Q: The target is a bacterial phage-related protein, with this sequence: MKREVWHMIILSIQEYDGLSEFELFLNKVSGKLAASICKKFHAYTELNDIYSCNSLKILKPKIWGYKGTIYKLRVDCGKESARVLFVKMANDNIVLLHGFVKKTRKTPSKDAKIAMANLERLKNNVEVTELPLTKYSF

The starting binder is this nanobody: EVQLLESGGGEVQPGGSLRLSCAASGFTFDRHAMHWYRQAPGKQREWVSTIGISGSTVFAESVKGRFTISRDNAKNTLYLQMSSLRAEDTAVYYCAYIKGWPEDSYVWGQGTLVTVKP

Folding the sequences together gives this model.
Amino acid sequence: MKREVWHMIILSIQEYDGLSEFELFLNKVSGKLAASICKKFHAYTELNDIYSCNSLKILKPKIWGYKGTIYKLRVDCGKESARVLFVKMANDNIVLLHGFVKKTRKTPSKDAKIAMANLERLKNNVEVTELPLTKYSF
Amino acid sequence: EVQLLESGGGEVQPGGSLRLSCAASGFTFDRHAMHWYRQAPGKQREWVSTIGISGSTVFAESVKGRFTISRDNAKNTLYLQMSSLRAEDTAVYYCAYIKGWPEDSYVWGQGTLVTVKP
Repeated sequence: MKREVWHMIILSIQEYDGLSEFELFLNKVSGKLAASICKKFHAYTELNDIYSCNSLKILKPKIWGYKGTIYKLRVDCGKESARVLFVKMANDNIVLLHGFVKKTRKTPSKDAKIAMANLERLKNNVEVTELPLTKYSF
Repeated sequence: EVQLLESGGGEVQPGGSLRLSCAASGFTFDRHAMHWYRQAPGKQREWVSTIGISGSTVFAESVKGRFTISRDNAKNTLYLQMSSLRAEDTAVYYCAYIKGWPEDSYVWGQGTLVTVKP
């Protein structure tokens, strides 16, 4: 019933004409990992719900010193693993802030700082655009 | 400056058809999902349909099988083809897209009225 009021869209930060910041990340990782990431988000748009996923964690605001709620989603593809940091919008749409390939168990300080800086850019009204999920063959 | 201009609304008999258009300007149309919403008198605005940048489409259950959505990126135009219209489809129809974050992220057109006569 509630899903018919709103439809979830996956957005990313627009950099310049051409690719978004997150699309640049997708082009840097293996094709299989990029497809797995996009497949997982596509499934969430069909369910209109990302928050039921048990692979979802929060970047703790008190620990990292920011205001808001940055979510961290784990995506596994064979031996590779990625983390996608994102924020929720008012109508359950989401904006992807940053992605990285996981090399260690802890979130690297560098990647958390990038996501937090991108959240500040969103607060300053940087343009966002839809992520082309089907471009990555899933 | 962004403009979304809906047209094609009007009066129609039950079972009839209409095609709505939304002419868009002032933003990168081909980089945004585009949406149709509608608002009947005294009711909340409700989602009708979405078309993604790759052409994928989704519809509210109440309009599935009766409405189709399309876009022409060369003309910066969004379409809603409505058929098998019913009295409950009477509403002002709005096109929209999501511009930014945080609050009130949608950009709305002025709307076009569709009236399905009894």

A: Every structure and every effect on binding discussed here is a computed prediction, not a measurement.

Q: Numbering straight along each chain, the first round changes the binder's glycine 52 to tyrosine, in CDR2. What happens?

A: The modelled interaction gets weaker. Gly52 only grazes target Glu130, and with tyrosine the binder has no reliable placement. A rigid ring may be hard to fit here. The starting design remains the reference, meaning the best so far.

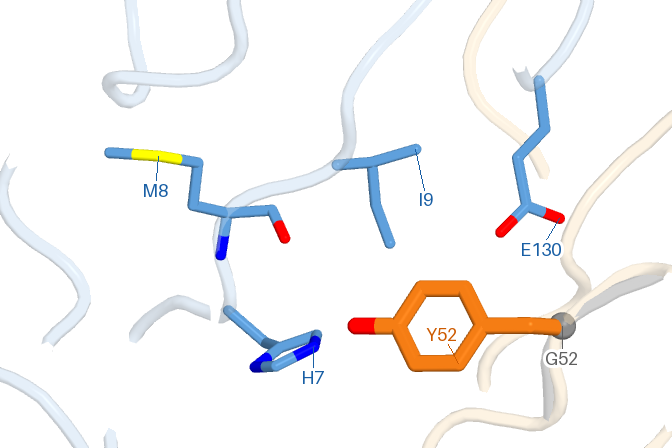
Glycine 52 to tyrosine, overlaid on the reference pose near target His7, Met8, Ile9 and Glu130, with the old residue gray, the new orange and the target blue. Only one of the repeated predictions is pictured each time, with dashes for its possible hydrogen bonds; the description keeps to bonds found in a majority of the models.

Q: What about glycine 52 to leucine?

A: This is expected to enhance affinity greatly, and it becomes the reference. Leu52 rests against target Ile9 and Glu130, probably filling space that glycine leaves empty. The gain comes even though binder Ala33 loses its contact with target Glu130, and binder Ser54 its hydrogen bond to target Thr134.

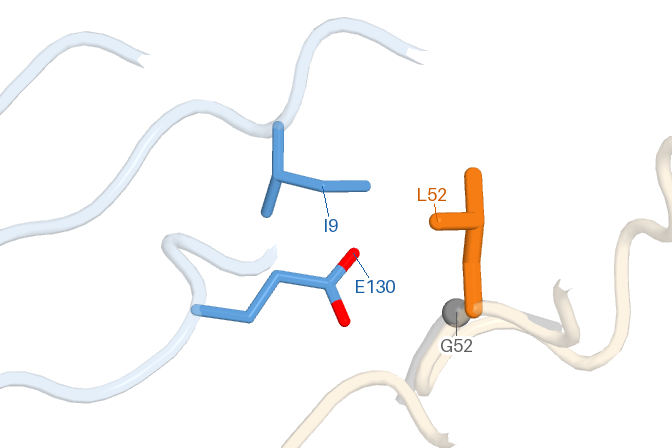
Glycine 52 to leucine, beside target Ile9 and Glu130.

Q: With Leu52 kept, how does glutamate 103 to aspartate fare in CDR3?

A: It is far inferior by the score. Glu103 lies against target Ala90, while the aspartate variant cannot be placed with confidence. The charge is unchanged, so shorter reach may matter, but that modest contact hardly explains so large a loss.

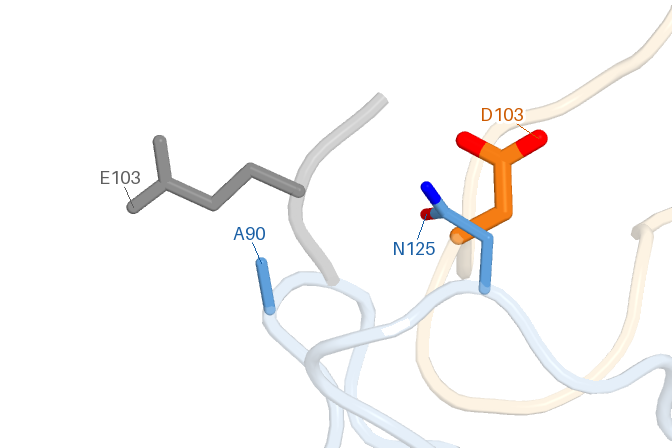
Glutamate 103 to aspartate, overlaid near target Ala90 and Asn125.

Q: In CDR1, what comes of arginine 31 to asparagine with histidine 32 to tyrosine?

A: The pair is expected to reduce affinity sharply. Arg31 forms a salt bridge with target Glu23 and hydrogen bonds to the backbone of Gly18 and Glu130, and both binder residues touch target Thr129. The variant's position is uncertain. Asparagine may be too short or tyrosine too bulky, and this round cannot separate them.

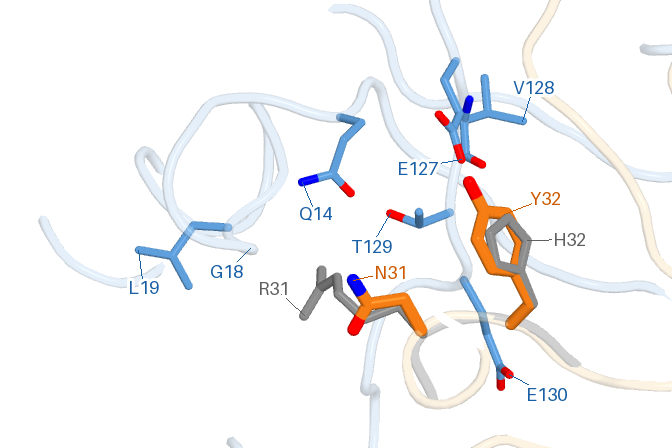
Arginine 31 to asparagine and histidine 32 to tyrosine, overlaid near target Gly18, Thr129 and Glu130.

Q: And isoleucine 53 to arginine in CDR2, with glycine 100 to aspartate in CDR3?

A: The modelled interaction gets much weaker, with no dependable pose. Ile53 sits against target Glu130 and Pro132, and its backbone hydrogen bonds to Glu130. Binder Gly100 brushes target Met89, Val126 and Val128. Both mutations bring charge near nonpolar groups, so either could be costly.

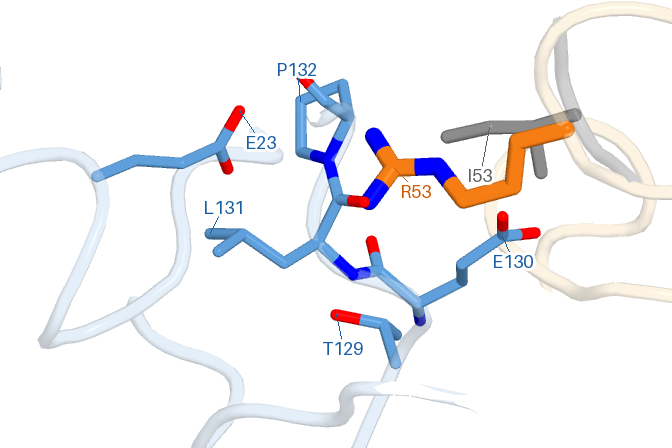
Isoleucine 53 to arginine, overlaid near target Glu23, Glu130 and Pro132.

Q: What does isoleucine 53 to arginine do alone?

A: It too is far inferior by the score, so this mutation is damaging without Asp100. The new contacts are unclear, but isoleucine's compact hydrocarbon plausibly suits target Pro132 better than a long, charged chain does.

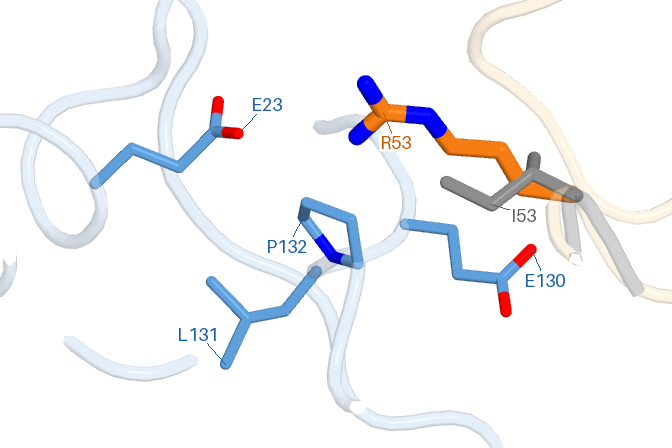
Isoleucine 53 to arginine alone, overlaid near target Glu130, Leu131 and Pro132.

Q: How about lysine 99 to glutamine and tyrosine 106 to leucine, both in CDR3?

A: Together they are expected to reduce affinity greatly. Lys99 makes a backbone-to-backbone hydrogen bond with target Val128, and Tyr106 only skims target Asn91 and Asn93. The variant has no settled placement, and these contacts do not reveal why.

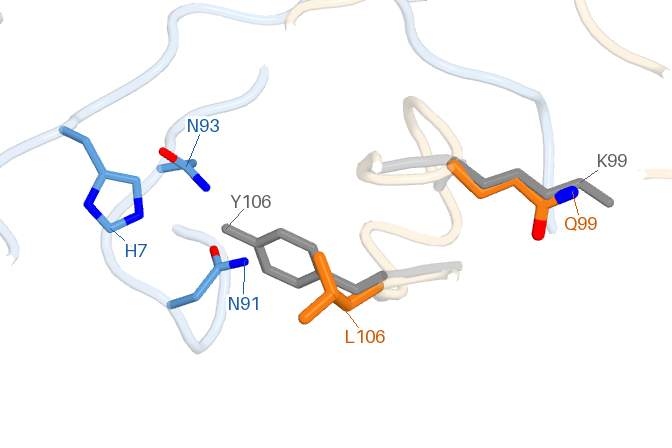
Lysine 99 to glutamine and tyrosine 106 to leucine, overlaid with target His7, Asn91 and Asn93.

Q: And lysine 99 to isoleucine by itself?

A: The modelled interaction becomes much weaker, and the pose is unreliable. Isoleucine could in principle keep the backbone bond to target Val128. Its branching may disturb that pairing, or lysine's charge may matter beside target Glu127.

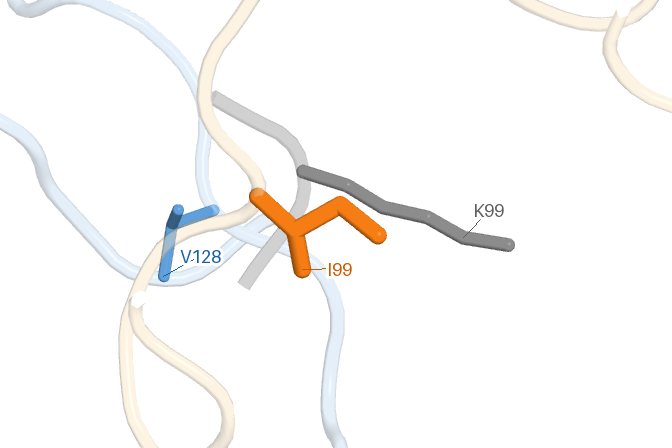
Lysine 99 to isoleucine, overlaid near target Val128.

Q: Back in CDR2, what follows from isoleucine 53 to tyrosine?

A: A large reduction in affinity is expected. No trustworthy arrangement replaces isoleucine's fit against target Glu130 and Pro132. Since arginine also loses here, the site may have little room for larger, more polar side chains.

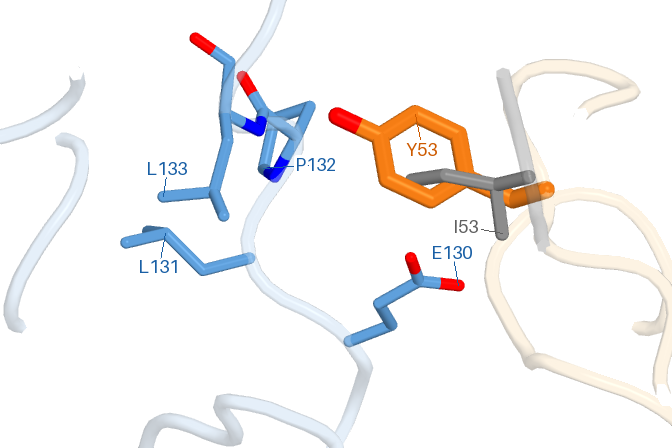
Isoleucine 53 to tyrosine, overlaid near target Glu130, Pro132 and Leu133.

Q: What if leucine 52 to methionine is paired with glutamate 103 to phenylalanine?

A: By the score, that design is far inferior. In the reference, Leu52 meets target Ile9 and Glu130, and Glu103 meets target Ala90. The variant's contacts cannot be assigned. The aspartate result makes position 103 a suspect, but methionine may contribute.

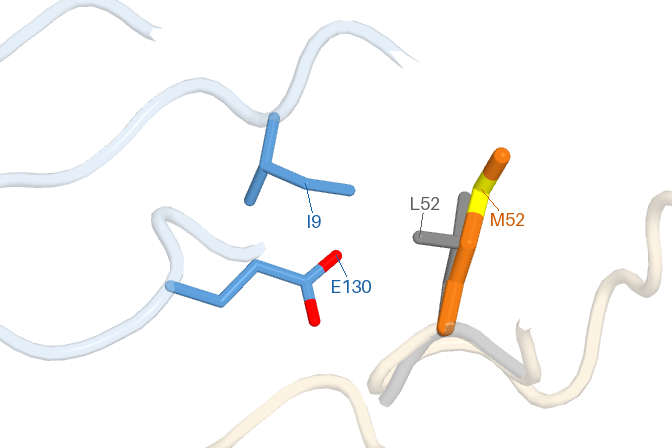
Leucine 52 to methionine, overlaid near target Ile9 and Glu130.

Q: How do arginine 31 to tyrosine and, in CDR3, isoleucine 98 to valine perform?

A: They weaken the modelled interaction considerably and leave the pose in doubt. Tyrosine cannot reproduce Arg31's salt bridge to target Glu23, and valine shortens a side chain that touches target Leu11. Neither mutation can be singled out.

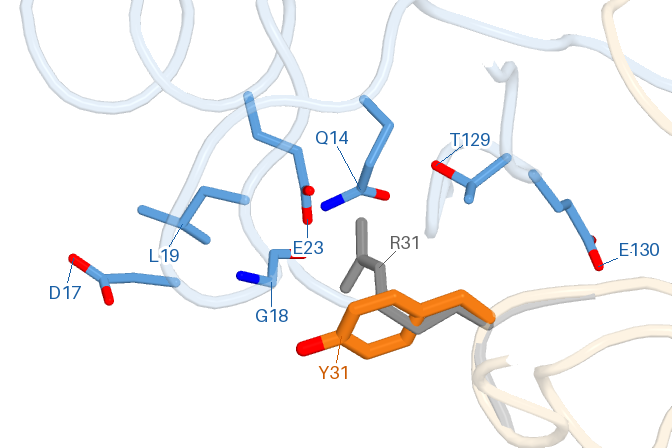
Arginine 31 to tyrosine, overlaid near target Gly18, Glu23 and Thr129.

Q: What about lysine 99 to phenylalanine with glutamate 103 to tryptophan?

A: This is expected to reduce affinity substantially. Large rings replace the charged residues that meet target Val128 and Ala90, and no convincing complex emerges. Bulk or lost charge could be responsible, and both positions also fare poorly when mutated singly.

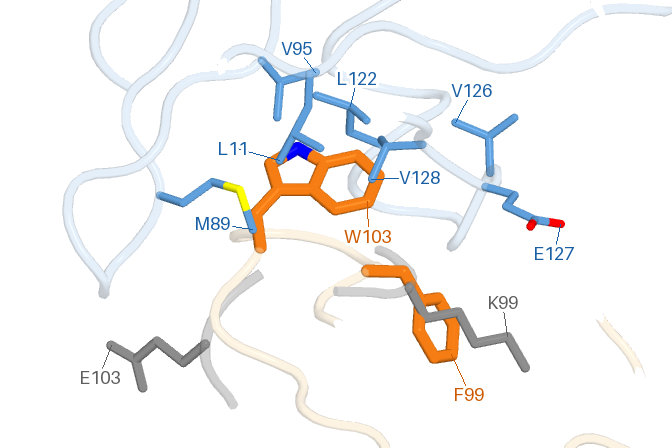
Lysine 99 to phenylalanine and glutamate 103 to tryptophan, overlaid near target Met89, Glu127 and Val128.

Q: The reference still carries only Leu52. What does leucine 52 to arginine do?

A: The modelled interaction gets stronger, and this becomes the reference. Leucine touches target Ile9 and Glu130. Arginine keeps the Ile9 contact and adds a hydrogen bond to the backbone of target Met8. Its flexible stem probably serves much as leucine does, while its tip reaches a polar partner.

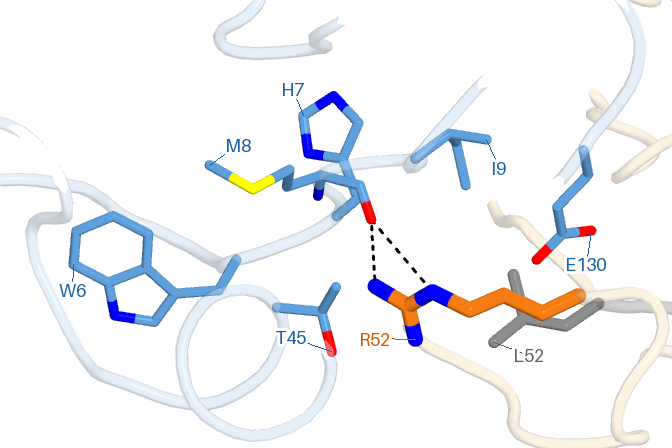
Leucine 52 to arginine, beside target Met8, Ile9 and Glu130.

Q: With Arg52 kept, what about arginine 31 to lysine plus proline 102 to asparagine in CDR3?

A: The pair is superior by the score and is carried forward. Lys31 retains the contacts with target Gly18, Thr129 and Glu130, but loses the salt bridge to Glu23. Where Pro102 scarcely reaches target Met89, Asn102 hydrogen bonds to target Asn125 and the backbone of Leu122 and Lys123. Those bonds may explain the gain, although neither mutation is assessed alone.

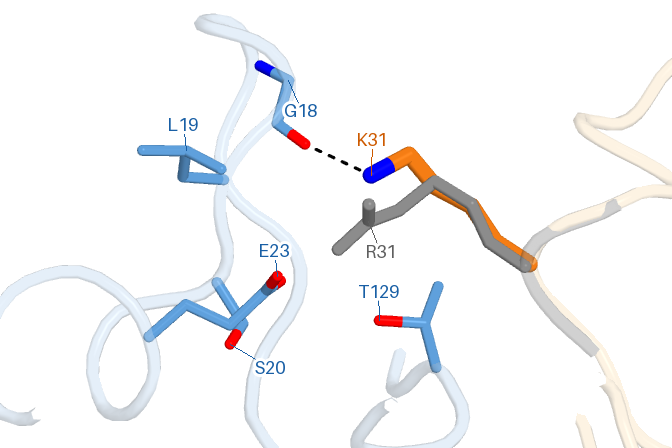
Arginine 31 to lysine, beside target Gly18, Glu23 and Thr129.

Q: From that reference, how do threonine 50 to isoleucine and arginine 52 to leucine fare in CDR2?

A: The modelled interaction gets much weaker, so the reference stands. Either residue at position 50 only grazes target His7 and Ile9. Leu52 still touches target Glu130, but lacks arginine's bond to Met8 and its contact with Ile9. That loss is a plausible cause, though Ile50 may share the blame.

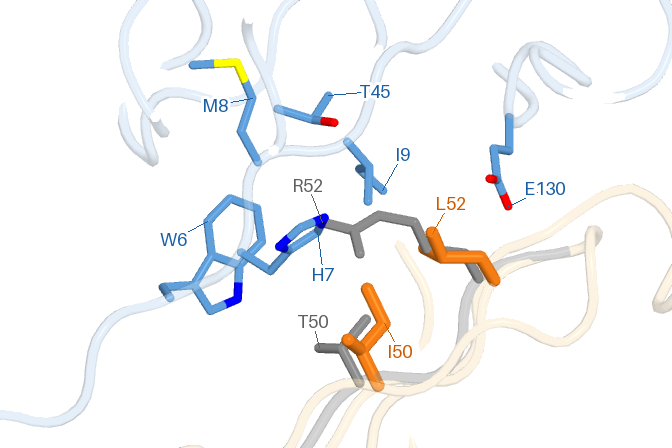
Threonine 50 to isoleucine and arginine 52 to leucine, beside target His7, Met8, Ile9 and Glu130.

Q: Which design ranks highest overall?

A: The one with Lys31, Arg52 and Asn102. It is far superior to the start by the score, and its interface is predicted with confidence. Its sequence is: EVQLLESGGGEVQPGGSLRLSCAASGFTFDKHAMHWYRQAPGKQREWVSTIRISGSTVFAESVKGRFTISRDNAKNTLYLQMSSLRAEDTAVYYCAYIKGWNEDSYVWGQGTLVTVKP

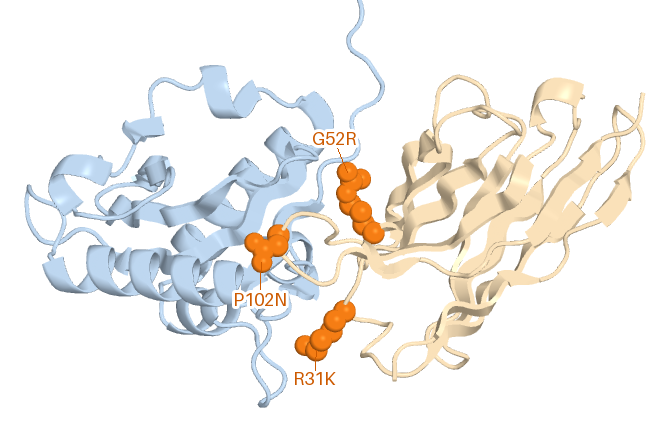
The whole final complex, with the target pale blue, the binder pale orange and side chains that differ from the start as orange spheres.

Q: What does this target want from a binder?

A: The predictions favor backbone hydrogen bonds along the target's Val128 to Glu130 stretch, made by binder residues 31, 33, 53 and 99, together with nonpolar packing. Binder Trp101 nestles among target Val87, Met89, Val95, Leu119, Leu122 and Lys123. Binder Trp47 and Val58 meet target His7, and binder Ile98 meets target Leu11, though no round isolates these residues.

At binder position 52, they favor a long, flexible hydrogen bond donor such as arginine, which covers target Ile9 and reaches the Met8 backbone. Position 53 does best with compact isoleucine, and 103 with glutamate. Position 99 prefers lysine, which forms a salt bridge with target Glu127 in the final model. Lysine at 31 and asparagine at 102 are favored as a pair.

The predictions argue against tyrosine at 52, arginine or tyrosine at 53, isoleucine at 99 and aspartate at 103. Removing the positive charge at 31 also looks risky, although that evidence comes only from paired mutations.